Designing a minibinder against GrpE

An arginine stands out from a helix of the target, a long, charged side chain beside a stretch of leucines and isoleucines. The target is the protein GrpE from a Gracilibacteria bacterium, and the binder is a 63-residue minibinder with two helices. All structures and outcomes here come from computer predictions judged at the interface, and none is measured.

The target sequence: MSENHDKEEILEEELMQEAEEVVADLEESEEAQLDEEITVSGDDELTKLKDLLARNQADYENFKKRTQRDKEDMIFFLKGDIFKKILPRLDDLERIIKNTPEDQKTQALFEGVVALEKTLKKDINSFGIQKFESKGCTINPERHDVMTQVPGEEGIIIDEFESGYMLGDRVLRVAKVVAGNGL

The starting binder: MLEYLRMFQAITEPARRVIRDPNSSPGQKELARQLVRVGKAAAKDYLKYVEEQKRLLFGPGYQ

Backbone model:
Amino acid sequence: MSENHDKEEILEEELMQEAEEVVADLEESEEAQLDEEITVSGDDELTKLKDLLARNQADYENFKKRTQRDKEDMIFFLKGDIFKKILPRLDDLERIIKNTPEDQKTQALFEGVVALEKTLKKDINSFGIQKFESKGCTINPERHDVMTQVPGEEGIIIDEFESGYMLGDRVLRVAKVVAGNGL
Amino acid sequence: MLEYLRMFQAITEPARRVIRDPNSSPGQKELARQLVRVGKAAAKDYLKYVEEQKRLLFGPGYQ
Repeated sequence: MSENHDKEEILEEELMQEAEEVVADLEESEEAQLDEEITVSGDDELTKLKDLLARNQADYENFKKRTQRDKEDMIFFLKGDIFKKILPRLDDLERIIKNTPEDQKTQALFEGVVALEKTLKKDINSFGIQKFESKGCTINPERHDVMTQVPGEEGIIIDEFESGYMLGDRVLRVAKVVAGNGL
Repeated sequence: MLEYLRMFQAITEPARRVIRDPNSSPGQKELARQLVRVGKAAAKDYLKYVEEQKRLLFGPGYQ
């Protein structure tokens, strides 16, 4: 009864100690390797150590930047997958609101559509997703996908078929726009 | 995602009543039909999301 239980606890504890010893041995081996490389004359060796220290500081700063960038990329990917499914439905609501005749805008159902669209915008904004305005702006290939051209000021966005969205500083979805052709 | 679907369901129920009401105008019925179509699309989005989550948790071979 207690003998088998105590034996298992002792074995588990011995495995943890063995693992800690392996880690310690690996650290000592690396230090011993480094010491062997420091057999050069003192003045030249001091300069090499200063250069190595400066390189290690630069490597650490680069690792920190890369780690932060990787975290931001993962957050963008995870949020992006979810909201790419929501954004088309928000587009549908915006299109309904834009295209509803004025005499139909007094219906209770239309007021419900507007309230729903407003609630969805608020929820998306709370997750860090922001709509950006395109109408009247200069075309930016990173933010805009020009679907067609119409009469209007050349290189200026005349209308927006589909809203564009940012997640933080990154484009989650480009806007689909209509640009002026210079006429 | 489930709260998102429920918000669309809350608007589609009144929309379906408008469609079935013989006293509704053609304009009222058209708006209501558009909302029902959007509600159906939202439900399909939700079902796709659930299937994707099952695959992430249990792998491609799990059914």

That arginine is target Arg89, which forms a salt bridge with binder Asp45. Nearby, binder Met7 and Phe8 lie against target Leu116 and Leu120, while binder Leu31 and Leu35 cover target Leu109. Each trial alters the working design, meaning the best binder so far, and is compared with it.

Q: The first trial changes binder Pro14 to Ala, Gln53 to Leu and Leu57 to Tyr. The proline grazes target Leu109, and the other two have no lasting contact. What do the substitutions do together?

A: The modelled interface improves, and all three enter the working design. Ala14 still grazes target Leu109, Leu53 brushes target Met16, and Tyr57 rests on target Glu18. Binder Tyr4 also gains a hydrogen bond to target Asp123. Removing a proline may steady the first helix, but no single substitution can take the credit.

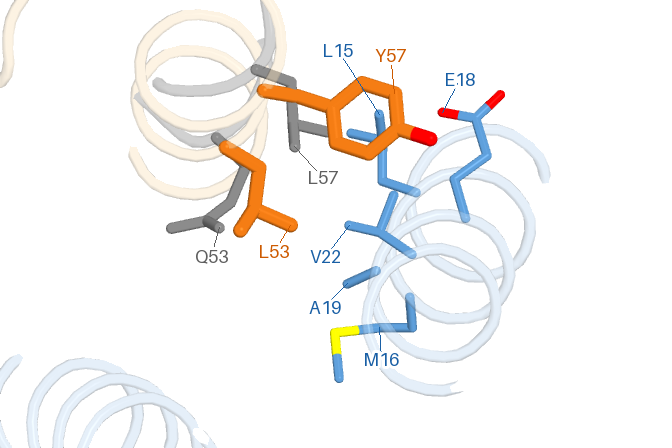
Binder Leu57 to Tyr and Gln53 to Leu, with old side chains gray, new ones orange, and target residues, including Met16 and Glu18, blue. Each close-up shows one of several predicted models, with close polar atoms joined by dashes; the text follows the consensus of the predictions, so the two can differ.

Q: Binder Leu31, in the second helix, nestles against target Gln107, Leu109 and Phe110. What follows from changing Leu31 to Asn?

A: Predicted binding is weaker, so leucine stays. The binder shifts, and Asn31 only skims target Leu46. A small polar amide is probably a poor partner for the greasy patch that leucine covers.

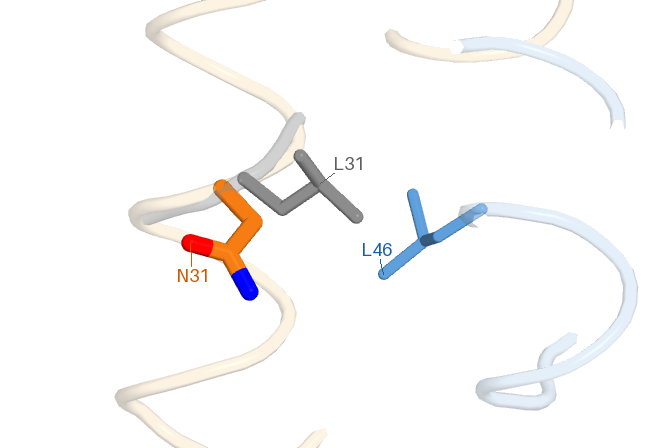
Binder Leu31 to Asn, with target Leu46.

Q: In the first helix, binder Met7 lies on target Leu116 and Thr119. How does Met7 to Arg fare?

A: This variant is far less likely to bind, by the model, and is dropped. It cannot be placed reliably on the target, so there are no new contacts to read. A likely cause is the cost of burying a charge against leucine.

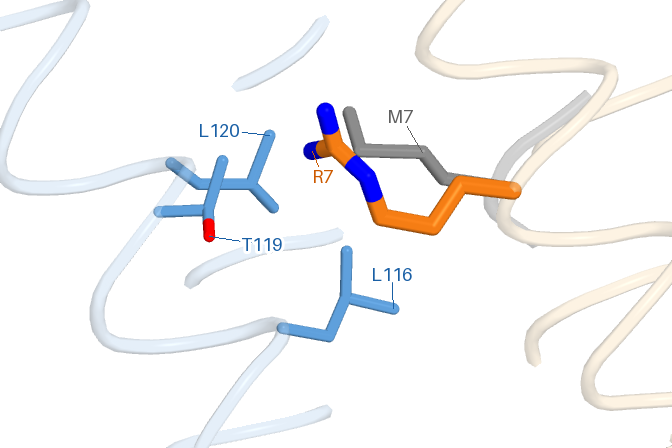
Binder Met7 to Arg, overlaid on the earlier pose, with target Leu116, Thr119 and Leu120.

Q: Binder Gln28, in the second helix, hydrogen-bonds through its backbone to target Gln104. What about Gln28 to Arg?

A: Computed binding goes down, and glutamine remains. The binder docks differently, with Arg28 forming salt bridges to target Asp43 and Glu45 and a hydrogen bond to the backbone of target Gly42. Arginine may favor this competing acidic patch, and new salt bridges need not mean a better interface.

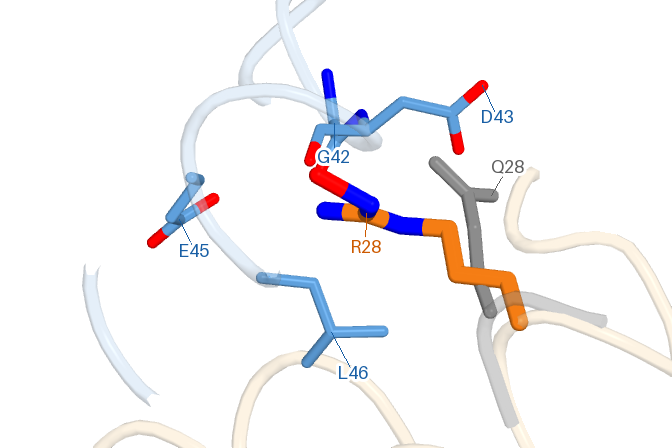
Binder Gln28 to Arg, with target Gly42, Asp43, Glu45 and Leu46.

Q: Binder Leu47, further along the second helix, makes only glancing contact with target Glu8. Does Leu47 to Glu matter?

A: Predicted binding is stronger, and Glu47 is carried forward. It has no consistent target partner, so the contacts do not explain the gain. Possibly a charged side chain suits this apparently exposed position better than a hydrophobic one.

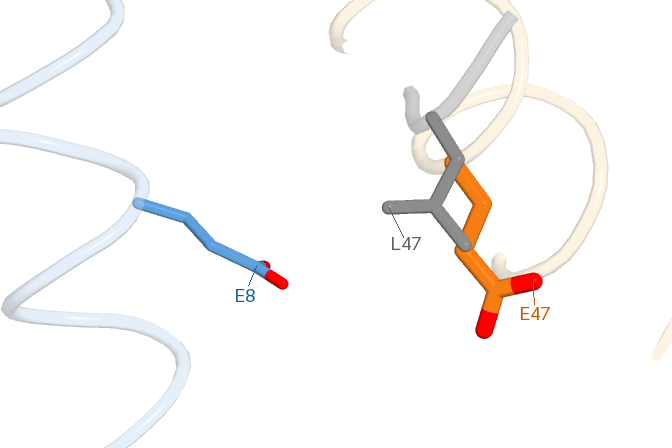
Binder Leu47 to Glu, with target Glu8.

Q: Binder Gly27, early in the second helix, just reaches target Gln104. What comes of Gly27 to Ala?

A: Computed binding is about level, and the working design keeps glycine. Ala27 settles against target Gln104, but binder Gln28 loses its hydrogen bond to that residue and its contact with target Gln107. The gain and losses may cancel.

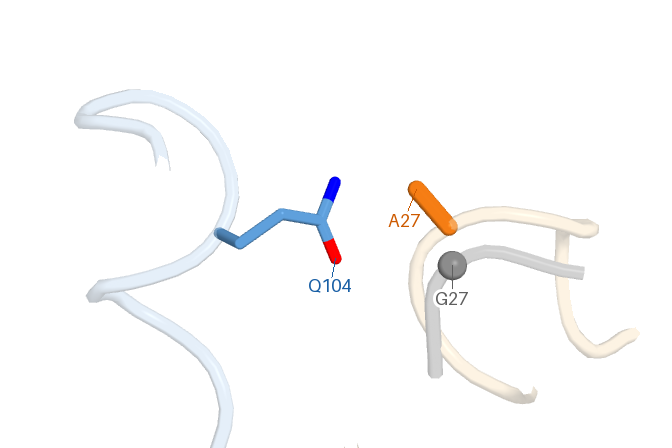
Binder Gly27 to Ala, with target Gln104.

Q: Return to binder Leu31, seated on target Gln107, Leu109 and Phe110. What would you expect from Leu31 to Pro?

A: The modelled interface deteriorates, and the substitution is set aside. Pro31 holds no lasting contact, and the hydrogen bond from binder Gln28 to target Gln104 disappears. Proline may distort the helix, and like asparagine it gives up leucine's hydrophobic reach.

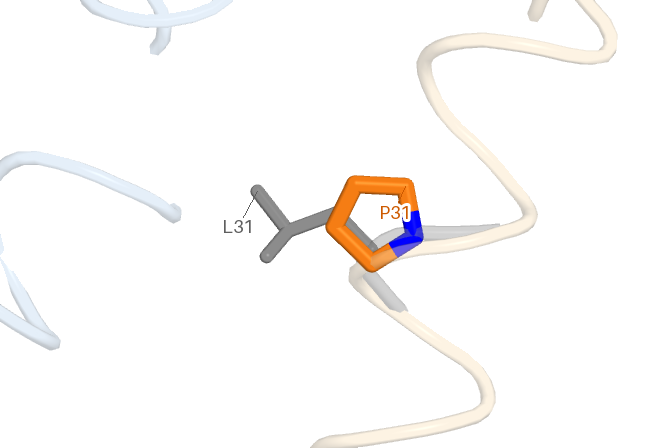
Binder Leu31 to Pro, with no target residue near enough to draw.

Q: Binder Gly27 still sits at the fringe of target Gln104. How does Gly27 to Leu turn out?

A: Predicted binding is much weaker, so glycine stays. Leu27 presses on target Gln104 and binder Leu56 picks up target Leu78, but binder Ile11 loses target Val113 and binder Tyr49 loses target Lys85. Since alanine is tolerated, bulk is the likely trouble, disturbing the fit along both helices.

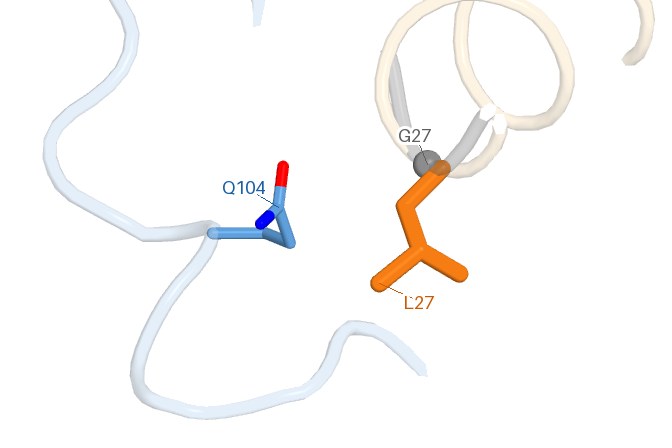
Binder Gly27 to Leu, with target Gln104.

Q: Binder Gln28 has its backbone hydrogen bond to target Gln104 and also leans on target Gln107. What does Gln28 to Lys do?

A: The modelled interface is essentially unchanged, and glutamine is retained. Lys28 makes the same contacts, plausibly because a backbone bond needs no particular side chain. Positive charge alone therefore seems not to explain the arginine result.

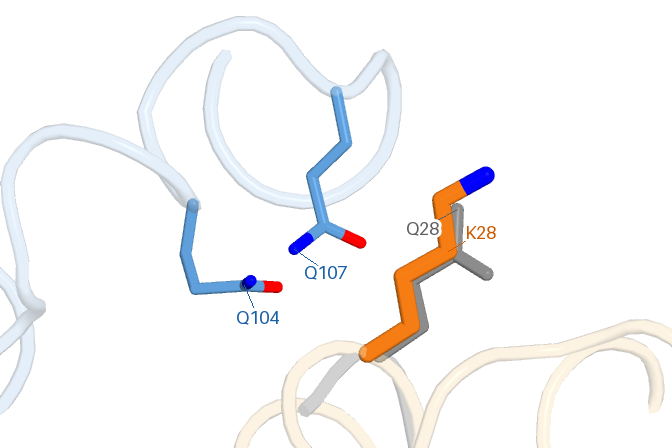
Binder Gln28 to Lys, with target Gln104 and Gln107.

Q: Binder Leu5, early in the first helix, rests against target His5. What happens with Leu5 to Phe?

A: The design is more likely to bind, by the model, and Phe5 joins the working design. The ring only brushes target Ile86, but the binder shifts. Its Met1 now lies on target Phe83 and Leu120 and hydrogen-bonds through its backbone to target Asp123, while its Tyr4 lets go of target Ile86 and Asp123. The benefit may come from this reseating more than from the ring's own contact.

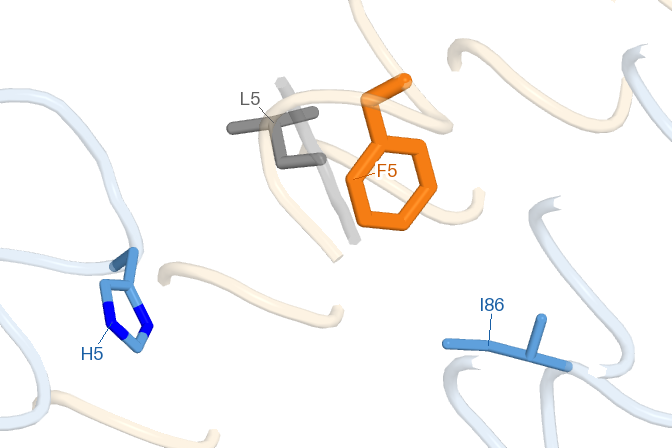
Binder Leu5 to Phe, with target His5 and Ile86.

Q: Binder Ala41, midway along the second helix, touches target Arg89. What is the effect of Ala41 to Trp?

A: Computed binding holds about steady, and alanine is kept. Trp41 lies against the same arginine and finds no new partner. There seems to be room for a large ring here, but little reward.

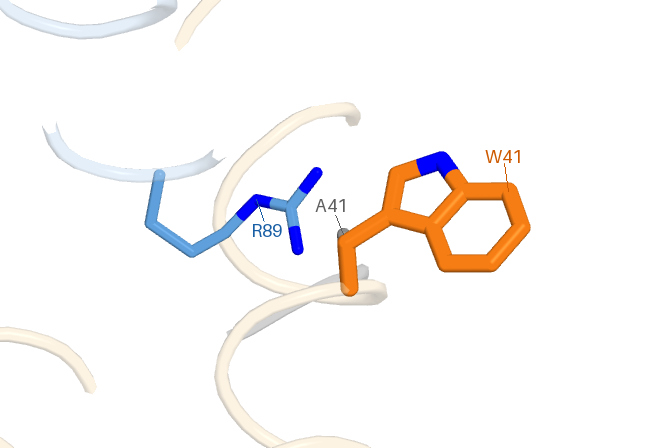
Binder Ala41 to Trp, with target Arg89.

Q: Now take binder Met1 to Lys, Phe8 to Tyr and Ile11 to Met together. Met1, at the chain's tip, contacts target Phe83, Ile86, Leu120 and Asp123. In the first helix, Phe8 meets target Leu93 and Leu116, and Ile11 meets target Gly112 and Leu116. What is the result?

A: Computed binding goes down sharply, and none of the three is adopted. Lys1 has no stable contact, and Met11 only skims target Leu109, Val113 and Leu116. Tyr8 keeps both leucines and hydrogen-bonds to the backbone of target Arg89. Lost hydrophobic packing is a plausible cause, though this trial cannot divide the blame.

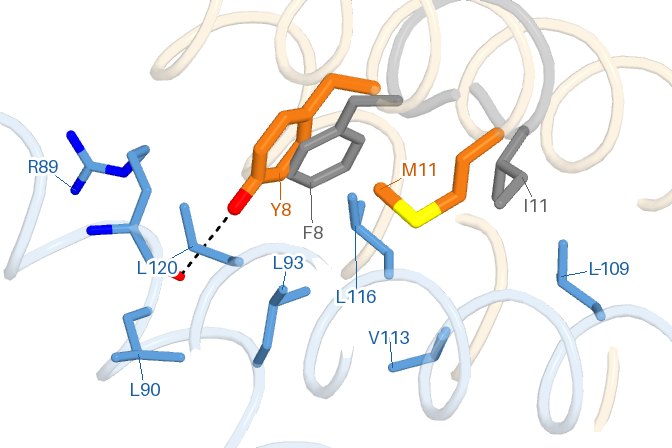
Binder Phe8 to Tyr and Ile11 to Met, with target residues including Arg89, Leu93, Leu109, Val113 and Leu116.

Q: Binder Tyr4, in the first helix, now covers target Leu116 and Leu120. Where does Tyr4 to Gln lead?

A: Predicted binding is weaker, and tyrosine stays. Gln4 touches target Thr119, Leu120 and Asp123 but not Leu116. Binder Met1 loses target Asp123, and the salt bridge from binder Glu52 to target Lys85 breaks. The aromatic ring probably suits the leucine surface better than an amide does.

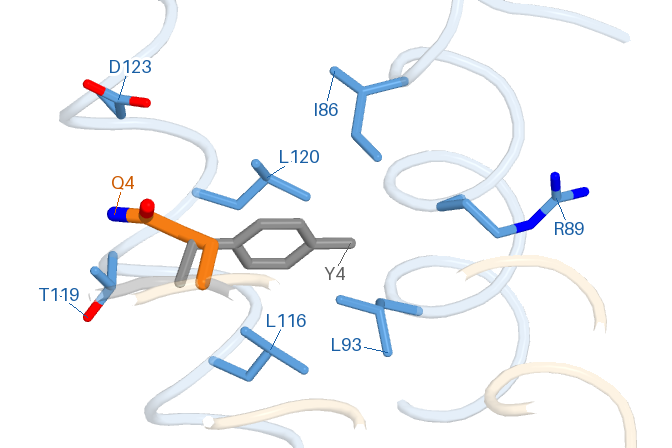
Binder Tyr4 to Gln, with target residues including Leu116, Thr119, Leu120 and Asp123.

Q: Binder Val38, in the second helix, sits against target Asp92. How about Val38 to Gln?

A: The modelled interface deteriorates badly, so valine remains. The binder takes up a different position, with Gln38 on target Leu53. The original fit may need a compact side chain here, although one substitution cannot separate length from polarity.

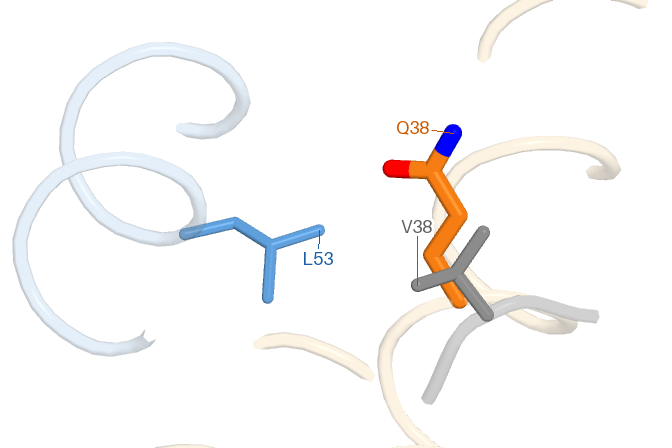
Binder Val38 to Gln, with target Leu53.

Q: Binder Phe8 lies against target Leu93 and Leu116. What does Phe8 to Tyr do by itself?

A: By the model, the variant is less likely to bind, and phenylalanine is retained. Tyr8 touches the same leucines, so the contacts offer no explanation, though its hydroxyl may be costly to bury. The drop is smaller than with the triple substitution, suggesting that Lys1, Met11 or both add harm there.

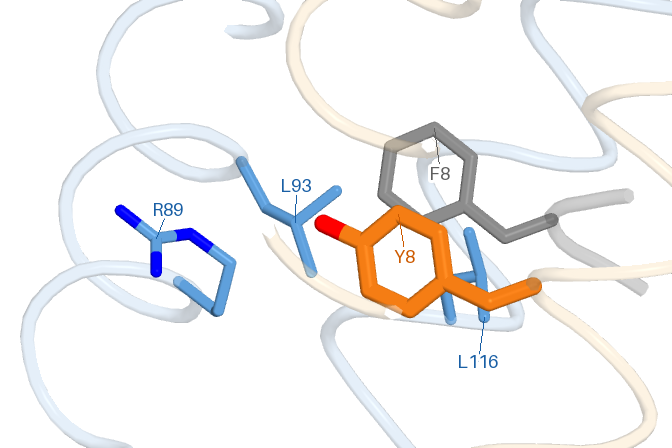
Binder Phe8 to Tyr, with target Arg89, Leu93 and Leu116.

Q: Binder Tyr46, in the second helix, lightly brushes target Asn4. What follows from Tyr46 to His?

A: Computed binding goes down, and tyrosine is kept. His46 has no regular partner, and the binder shifts. Its Met1 leaves target Leu120 and Asp123, and its Tyr4 trades target Leu116 for Ile86. Tyr46 may help set the pose indirectly, but its own slight contact does not show how.

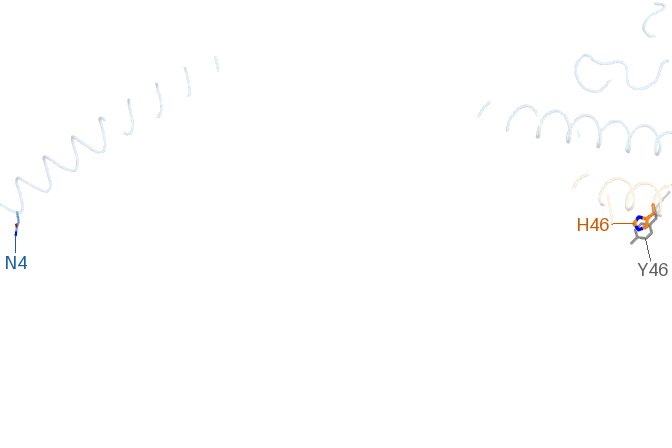
Binder Tyr46 to His, with target Asn4.

The best design overall carries Leu5 to Phe, Pro14 to Ala, Leu47 to Glu, Gln53 to Leu and Leu57 to Tyr. Its predicted binding is far stronger than the starting binder's, and its interface is modelled with confidence.

The final binder: MLEYFRMFQAITEAARRVIRDPNSSPGQKELARQLVRVGKAAAKDYEKYVEELKRLYFGPGYQ

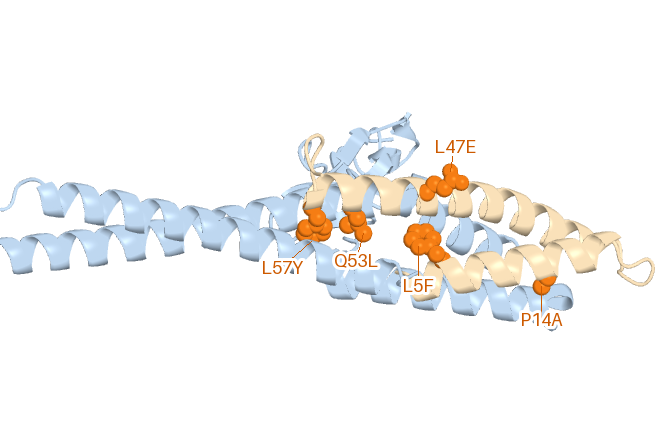
The whole final complex, with the target pale blue, the binder pale orange and side chains that differ from the start as orange spheres.

What, then, does this target want? The predictions favor a hydrophobic binder face. Binder Met1 covers target Phe83, Ile86 and Leu120, and binder Tyr4, Met7, Phe8 and Ile11 gather around target Leu116, with tyrosine preferred to glutamine at position 4 and phenylalanine to tyrosine at 8. Binder Ala15, Val18, Leu31 and Leu35 surround target Leu109, while binder Leu56 and Tyr57 end up on target Ile75. Acidic side chains complete the modelled interface, binder Asp45 pairing with target Arg89 and binder Glu52 with target Lys85.

Elsewhere on the binder, the predictions favor glycine or alanine at 27, glutamine or lysine at 28 and compact valine at 38, while 41 accepts alanine or tryptophan. They also favor Phe5, Tyr46 and Glu47, despite little or no direct contact. They argue against charge or added polarity in the hydrophobic face, proline at 31, bulk at 27, and arginine at 28 or glutamine at 38, each of which moves the modelled binder into a different pose.